Client: The target is a DUF3786 domain-containing protein from an unclassified Nitrospira, possibly just one domain of it. Its sequence is: MSSPSQPPFRHLRSKIQEWNAGDLLQTGEQSCQRFRQVAPLHLAPIVTALQEVLQAEGLRATIHDMSDERRHLSLLIEPFDIAITFGPDETPHCFQMSACRRANPENECKALISYQDLELDLGHVMEIIEDVVLRILGPRRASC

The starting design is a 66-residue minibinder: SKRIRMLLYQRQGGVLSMLVKVESKGRKFKVEAELKDGKIRMEYDPDAPVSEEIKRRIAELVRRFQ

Predicted complex (target, then binder):
Amino acid sequence: MSSPSQPPFRHLRSKIQEWNAGDLLQTGEQSCQRFRQVAPLHLAPIVTALQEVLQAEGLRATIHDMSDERRHLSLLIEPFDIAITFGPDETPHCFQMSACRRANPENECKALISYQDLELDLGHVMEIIEDVVLRILGPRRASC
Amino acid sequence: SKRIRMLLYQRQGGVLSMLVKVESKGRKFKVEAELKDGKIRMEYDPDAPVSEEIKRRIAELVRRFQ
């Protein structure tokens, strides 16, 4: 009976050990769980309000509740094919918002939004969301 | 006492740019960061109270999103 001469995947094993020491796998699960708990109660009404504003201005927009497996909340601004997606961050303290034109996804805009601000400073959260939407809707400011 | 209130970033042409708004002791200021060719450059108003801790946190965020 022979032993393996040396263990395979040494760099991968070292990386996983680093993740375990940093507790990243457990933190990632906590982040996903927190987003699942918070988004329907506190974020979905904001996304609905955004949808209503867009549609009042003539821009058809569709909210997509993500499957339980993905745990994301998305808004599609259909005339411009703009996808806006909210989802968990690596850490449980924040969630992410990202926006891009799907025809040109390399031109992406993202923001981190803290759960503390979502609960305690809604006006600030709405300013962040508006800034992301405005940035992806329009061109960058022209140089003077 | 130092809090990141907003972080926006955008990727274009191999350059990542980031706008960070910070609130510290009731003062609000912004830091514009850019990652190009593996180097991070930061710009902010000369009188902005940008500490070394804030610079380190912003650099970590820039590398996380590259």

Where is the site?

Consultant: It lies along the target's strand from C109 to L112, the loop just before it, and a mostly helical stretch from D117 to I136. The binder's first strand runs beside that target strand. All structures and binding effects here are computed, not observed.

Client: The first step is R5->L + Q10->L + F65->Y. Binder R5 forms salt bridges with target D117 and D121 and meets H124, Q10 grazes E108 and R135, and F65 rests on L112. Is the variant predicted to strengthen or weaken binding?

Consultant: Predicted to weaken it, and no reliable pose emerges. Leucine cannot pair with acids as R5 does, but the blame could lie with any of the three mutations.

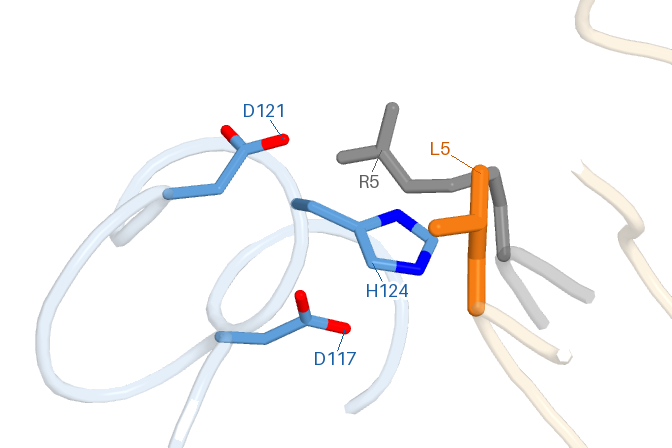
R5->L near target D117, D121 and H124, with the old side chain gray, the new one orange and target residues blue. Each close-up shows one of several predicted models, with close polar atoms joined by dashes; the text follows the consensus of the predictions, so the two can differ.

Client: Next is L8->K + L19->E + R64->V. Binder L8 lies against target A111 and R135, L19 brushes R135, and R64 pairs with D89 and touches E90. Keep or toss?

Consultant: Toss; predicted binding worsens, and the binder's placement is uncertain. Two greasy side chains become charged and a salt-bridging arginine goes, so several causes are plausible.

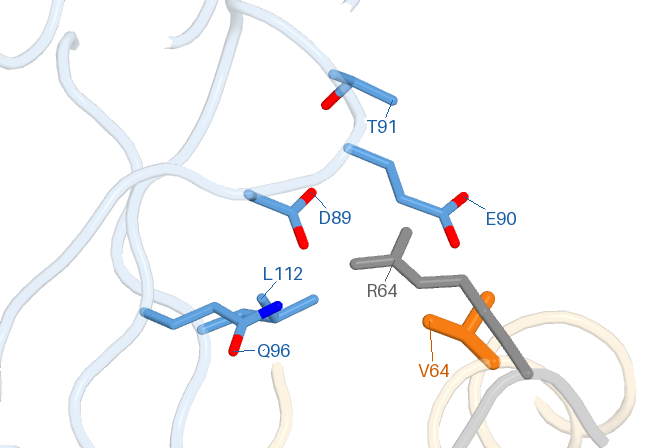
R64->V, laid onto the earlier design's pose, near target D89, E90 and L112.

Client: If we make R5->T + L8->E + R11->A, do we lose affinity? Besides the contacts of R5 and L8, this involves binder R11, which pairs with target E108.

Consultant: Yes, predicted affinity falls, with no dependable pose. Removing two arginines and adding an acid may suit this acid-rich site poorly.

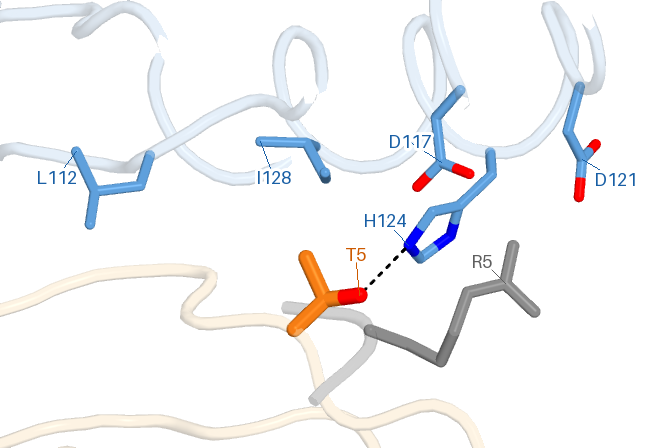
R5->T near target D117, D121 and H124.

Client: Binder R3, early in the first strand, forms a salt bridge with target D117. Does R3->Q strengthen or weaken the modelled binding?

Consultant: Neither; it stays about the same, though the pose is uncertain. That salt bridge may be dispensable, perhaps because R5 also reaches D117. The starting design remains the running best.

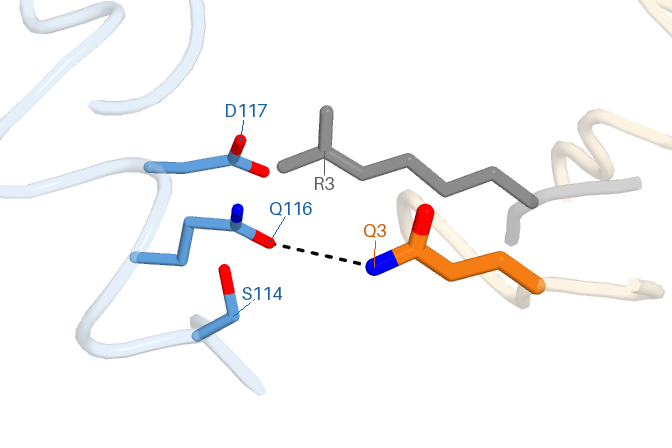
R3->Q near target S114, Q116 and D117.

Client: Binder Y9 lies against target K110 and hydrogen-bonds to it, including backbone to backbone. Y9->W: keep or toss?

Consultant: Keep; predicted binding improves, making this the running best. W9 retains the backbone bond and spreads over target Q96, K110, A111 and L112, while binder L7 gains contact with L112. The larger ring probably covers more of the target's strand.

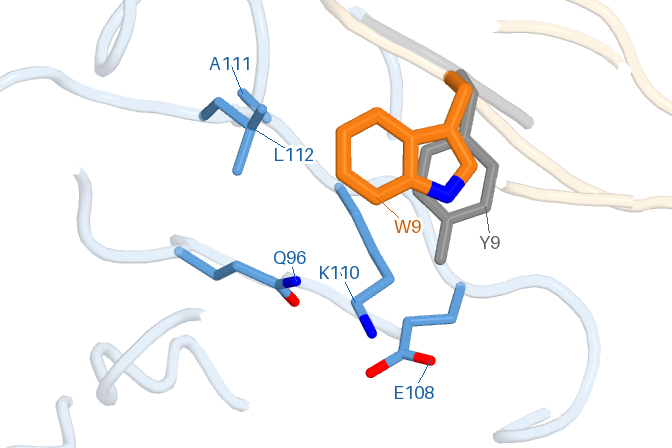
Y9->W near target Q96, K110, A111 and L112.

Client: In that design, binder Q10 sits against target C109. If we make Q10->K, do we lose affinity?

Consultant: Yes, the computed affinity drops, and there is no trustworthy pose to inspect. A positive charge near target R135 could be unwelcome.

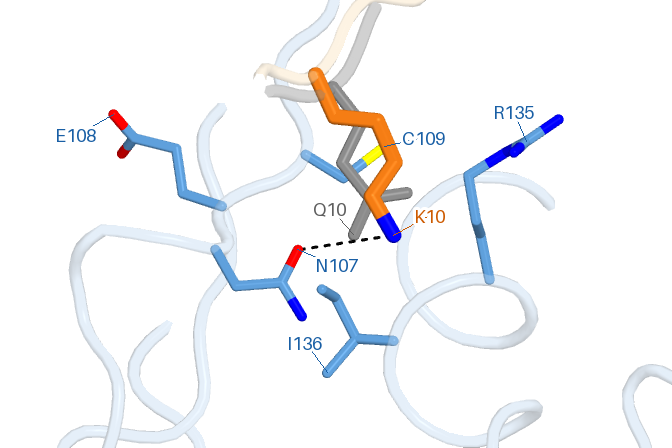
Q10->K near target N107, C109 and R135.

Client: And Q10->R, replacing the same glutamine beside C109: is it predicted to strengthen or weaken binding?

Consultant: To weaken it. R10 still touches C109 and adds a hydrogen bond to the backbone of target R135, so the contacts don't explain the decline. An added bond need not mean a better design.

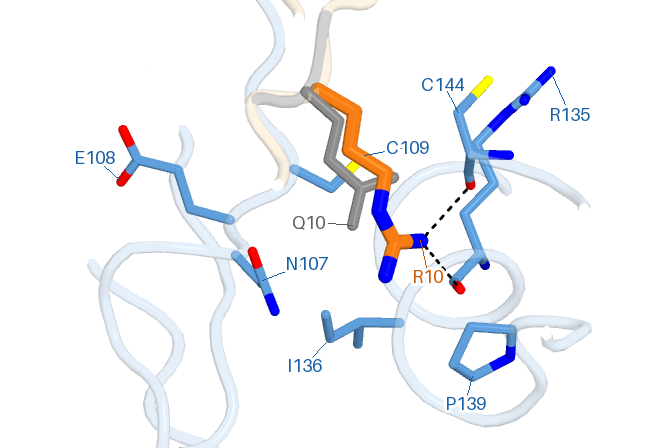
Q10->R near target C109, R135 and I136.

Client: Binder R57 is in the helix and has no lasting contact with the target. R57->A: keep or toss?

Consultant: Toss; modelled binding worsens. A57 makes no steady contact either, but binder R64 loses its salt bridges to target D89 and E90, and L7 leaves L112. R57 may help indirectly, by positioning the helix or through its charge.

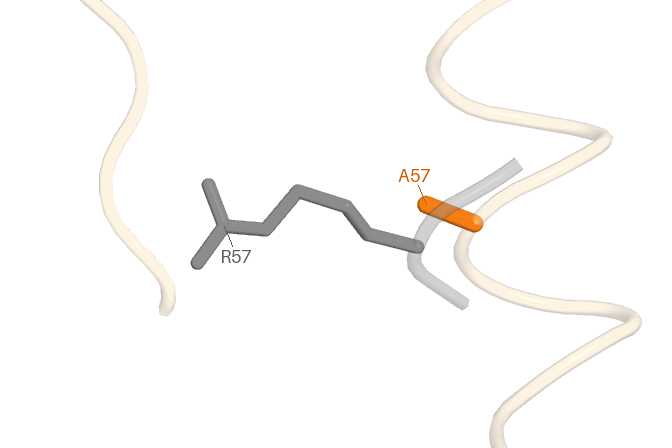
R57->A, with no target residue close enough to be drawn.

Client: If we make Q10->L, giving the residue against target C109 a nonpolar side chain, do we lose affinity?

Consultant: Yes, affinity is expected to fall, and the binder finds no convincing placement. Positive charge therefore cannot be the whole problem at this position. Glutamine's combination of size and neutral polarity may be what fits.

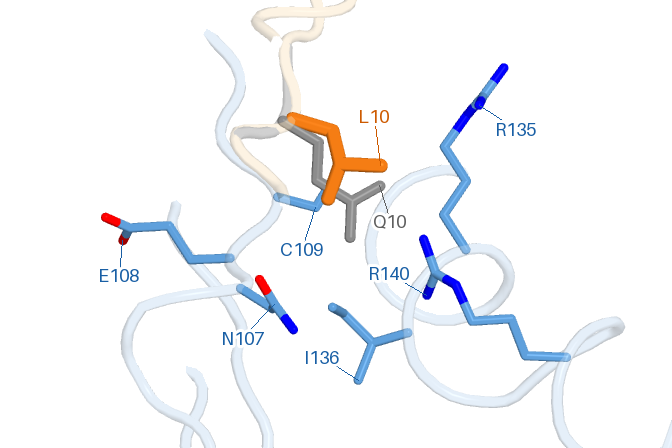
Q10->L near target N107, C109 and R135.

Client: In the running best, binder L8 nestles against target C109, D131, V132 and R135. Is L8->Y predicted to strengthen or weaken binding?

Consultant: To strengthen it greatly, and it becomes the running best. Y8 meets the same residues, so its ring probably fills the space between the target's strand and helix more fully. The surroundings shift too: binder L19 now touches D131, K21 hydrogen-bonds to H124, and R5 trades its backbone bond to H124 for a different hydrogen bond there. Binder M6 leaves I128, and L7 loses a backbone bond with L112.

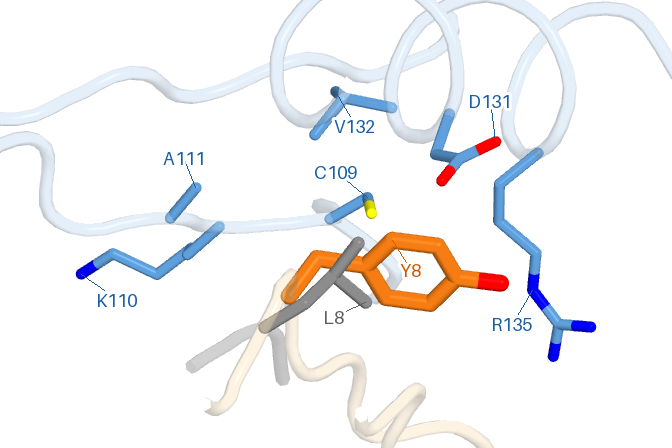
L8->Y near target C109, D131, V132 and R135.

Client: Binder S17, on the second strand, only skims target R135. S17->E: keep or toss?

Consultant: Either; predicted binding is essentially unaffected, so the running best keeps serine. E17 forms salt bridges with target R135 and R140, but the cost of pulling charged groups away from water may cancel their benefit.

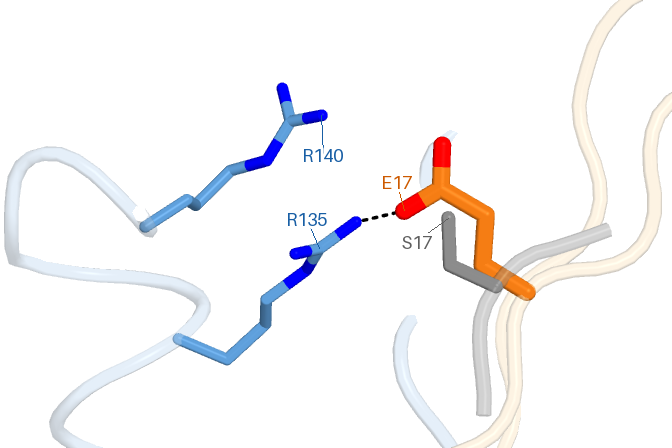
S17->E near target R135 and R140.

Client: Now Y8->H + L19->I + K21->L. Binder Y8 sits against target C109, D131, V132 and R135, L19 touches D131, and K21 bonds to H124 and pairs with E127. Do we lose affinity?

Consultant: Yes, predicted affinity falls sharply, and no reliable pose remains. Histidine offers a smaller, more polar ring, isoleucine branches differently, and leucine cannot make lysine's polar bonds. Their separate effects are unknown.

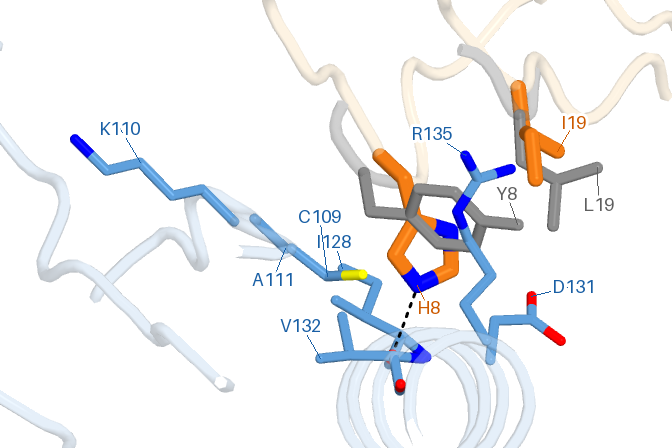
Y8->H and L19->I near target C109, D131, V132 and R135.

Client: What about R5->H alone? Binder R5 pairs with target D117 and D121, and both leans on and hydrogen-bonds to H124. Stronger or weaker binding in the prediction?

Consultant: Much weaker, with the pose in doubt. Histidine is shorter and mostly uncharged, so it probably cannot bridge those aspartates. That reading also fits the earlier variants with leucine or threonine here.

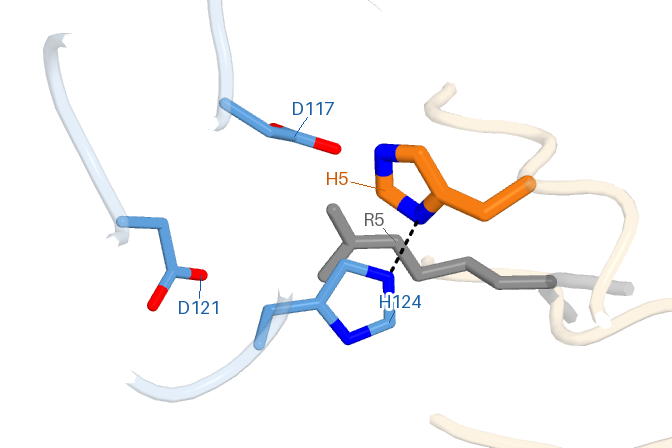
R5->H near target D117, D121 and H124.

Client: Binder L7 has only glancing contact with target A111, H124, I128 and D131. L7->M: keep or toss?

Consultant: Toss; computed binding worsens a great deal, and the placement becomes uncertain. Such light contacts don't explain a loss this large. Leucine's branched shape might support the binder's own first strand.

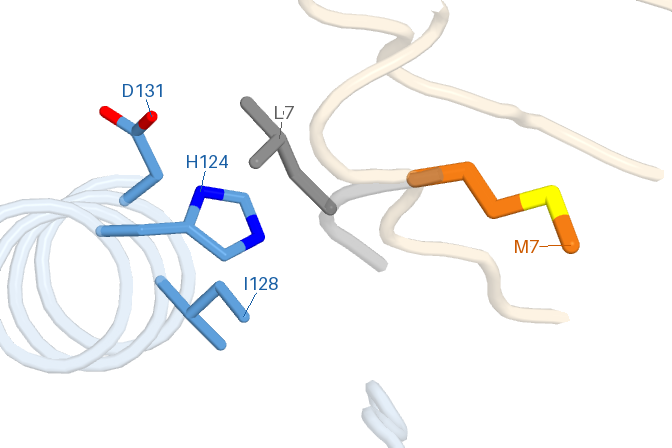
L7->M, laid onto the earlier design's pose, near target H124, I128 and D131.

Client: Binder Q10 now hydrogen-bonds to target R135 and the backbone of N107, while still touching C109. If we make Q10->S, do we lose affinity?

Consultant: Yes, modelled affinity falls. S10 stays against C109 and bonds to the backbone of E108, but the links to N107 and R135 are gone. Serine seems too short to span loop and helix, consistent with a need for glutamine's particular size and polarity.

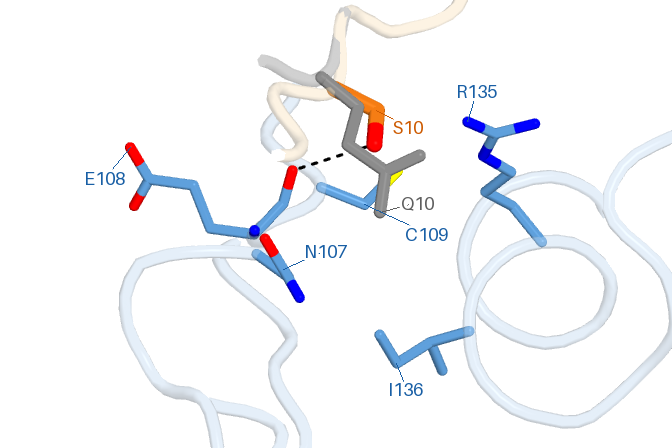
Q10->S near target N107, E108, C109 and R135.

Client: Binder Q12 rests against N107 in the target's loop. Is Q12->T predicted to strengthen or weaken binding?

Consultant: Neither; predicted binding stays about level, and the running best is unchanged. T12 keeps the contact and adds a hydrogen bond to N107, which may merely replace one made with water.

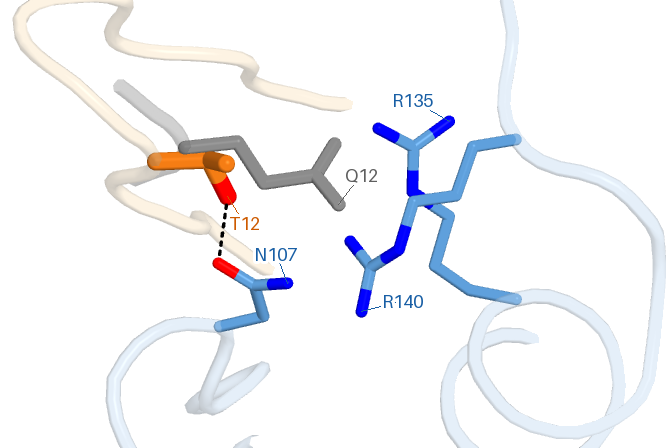
Q12->T near target N107, R135 and R140.

Client: Consider W9->Y + K28->R + D45->P. Binder W9 lies over target K110, A111 and L112, with a backbone bond to K110. Neither K28, on the third strand, nor D45, in a loop, holds a steady target contact. Keep or toss?

Consultant: Keep; predicted binding improves, and all three mutations carry forward. R28 forms a salt bridge with target E127, while P45 stays clear of the target. The restored Y9 touches only K110 and retains the backbone bond. Binder F65 regains L112, and R5 loses its hydrogen bond to H124. The new charge pair or a stiffer loop could help, but no mutation is isolated, so tyrosine is not shown to beat tryptophan.

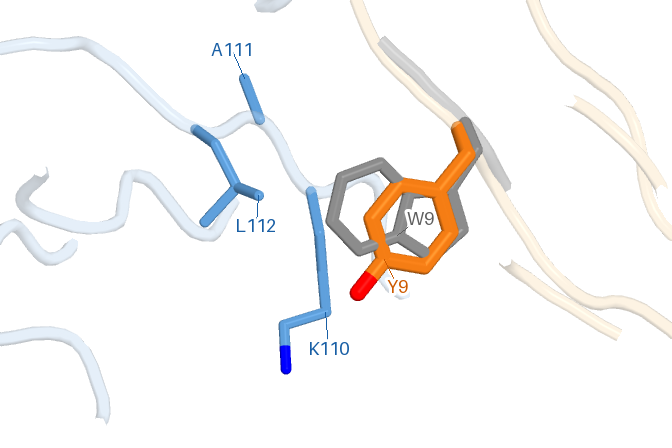
W9->Y near target K110, A111 and L112.

Client: Which design is best overall?

Consultant: That last one, which differs from the start by L8->Y + K28->R + D45->P. It is predicted to bind far better, with a confidently modelled interface. Its sequence is: SKRIRMLYYQRQGGVLSMLVKVESKGRRFKVEAELKDGKIRMEYPPDAPVSEEIKRRIAELVRRFQ

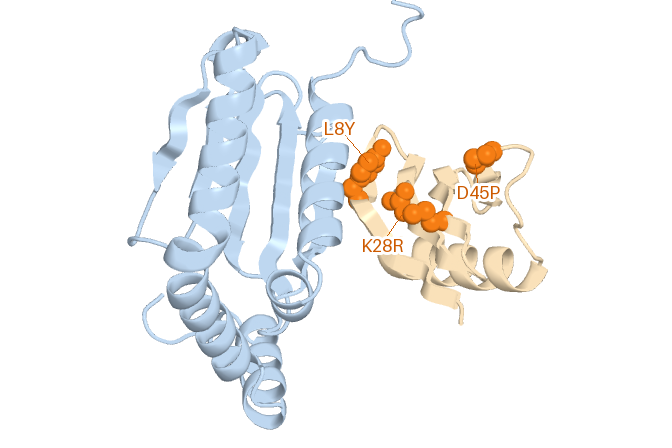
The whole final complex, with the target pale blue, the binder pale orange and side chains that differ from the start as orange spheres.

Client: So what does this target want from a binder?

Consultant: The predictions favor a first strand that pairs backbone to backbone with target K110 and carries most of the interface. On the binder, they favor arginine at 5 for target D117 and D121, leucine at 7, and tyrosine at 8 against C109, D131, V132 and R135. Position 9 accommodates tyrosine or tryptophan, and position 10 prefers glutamine, reaching N107 and R135.

Around that strand, the best model sets binder K21, R28 and K30 against target E127, L19 and K30 against D131, and M6 and F65 against L112, though none of these is tested alone.

The predictions argue against histidine at 5, methionine at 7, and lysine, arginine, leucine or serine at 10. Variants with a charged residue or histidine at 8 also fare poorly, though always alongside other mutations. Extra polar bonds at 12 or 17 bring no predicted gain, and even a residue with little or no target contact, such as L7 or R57, can be costly to replace.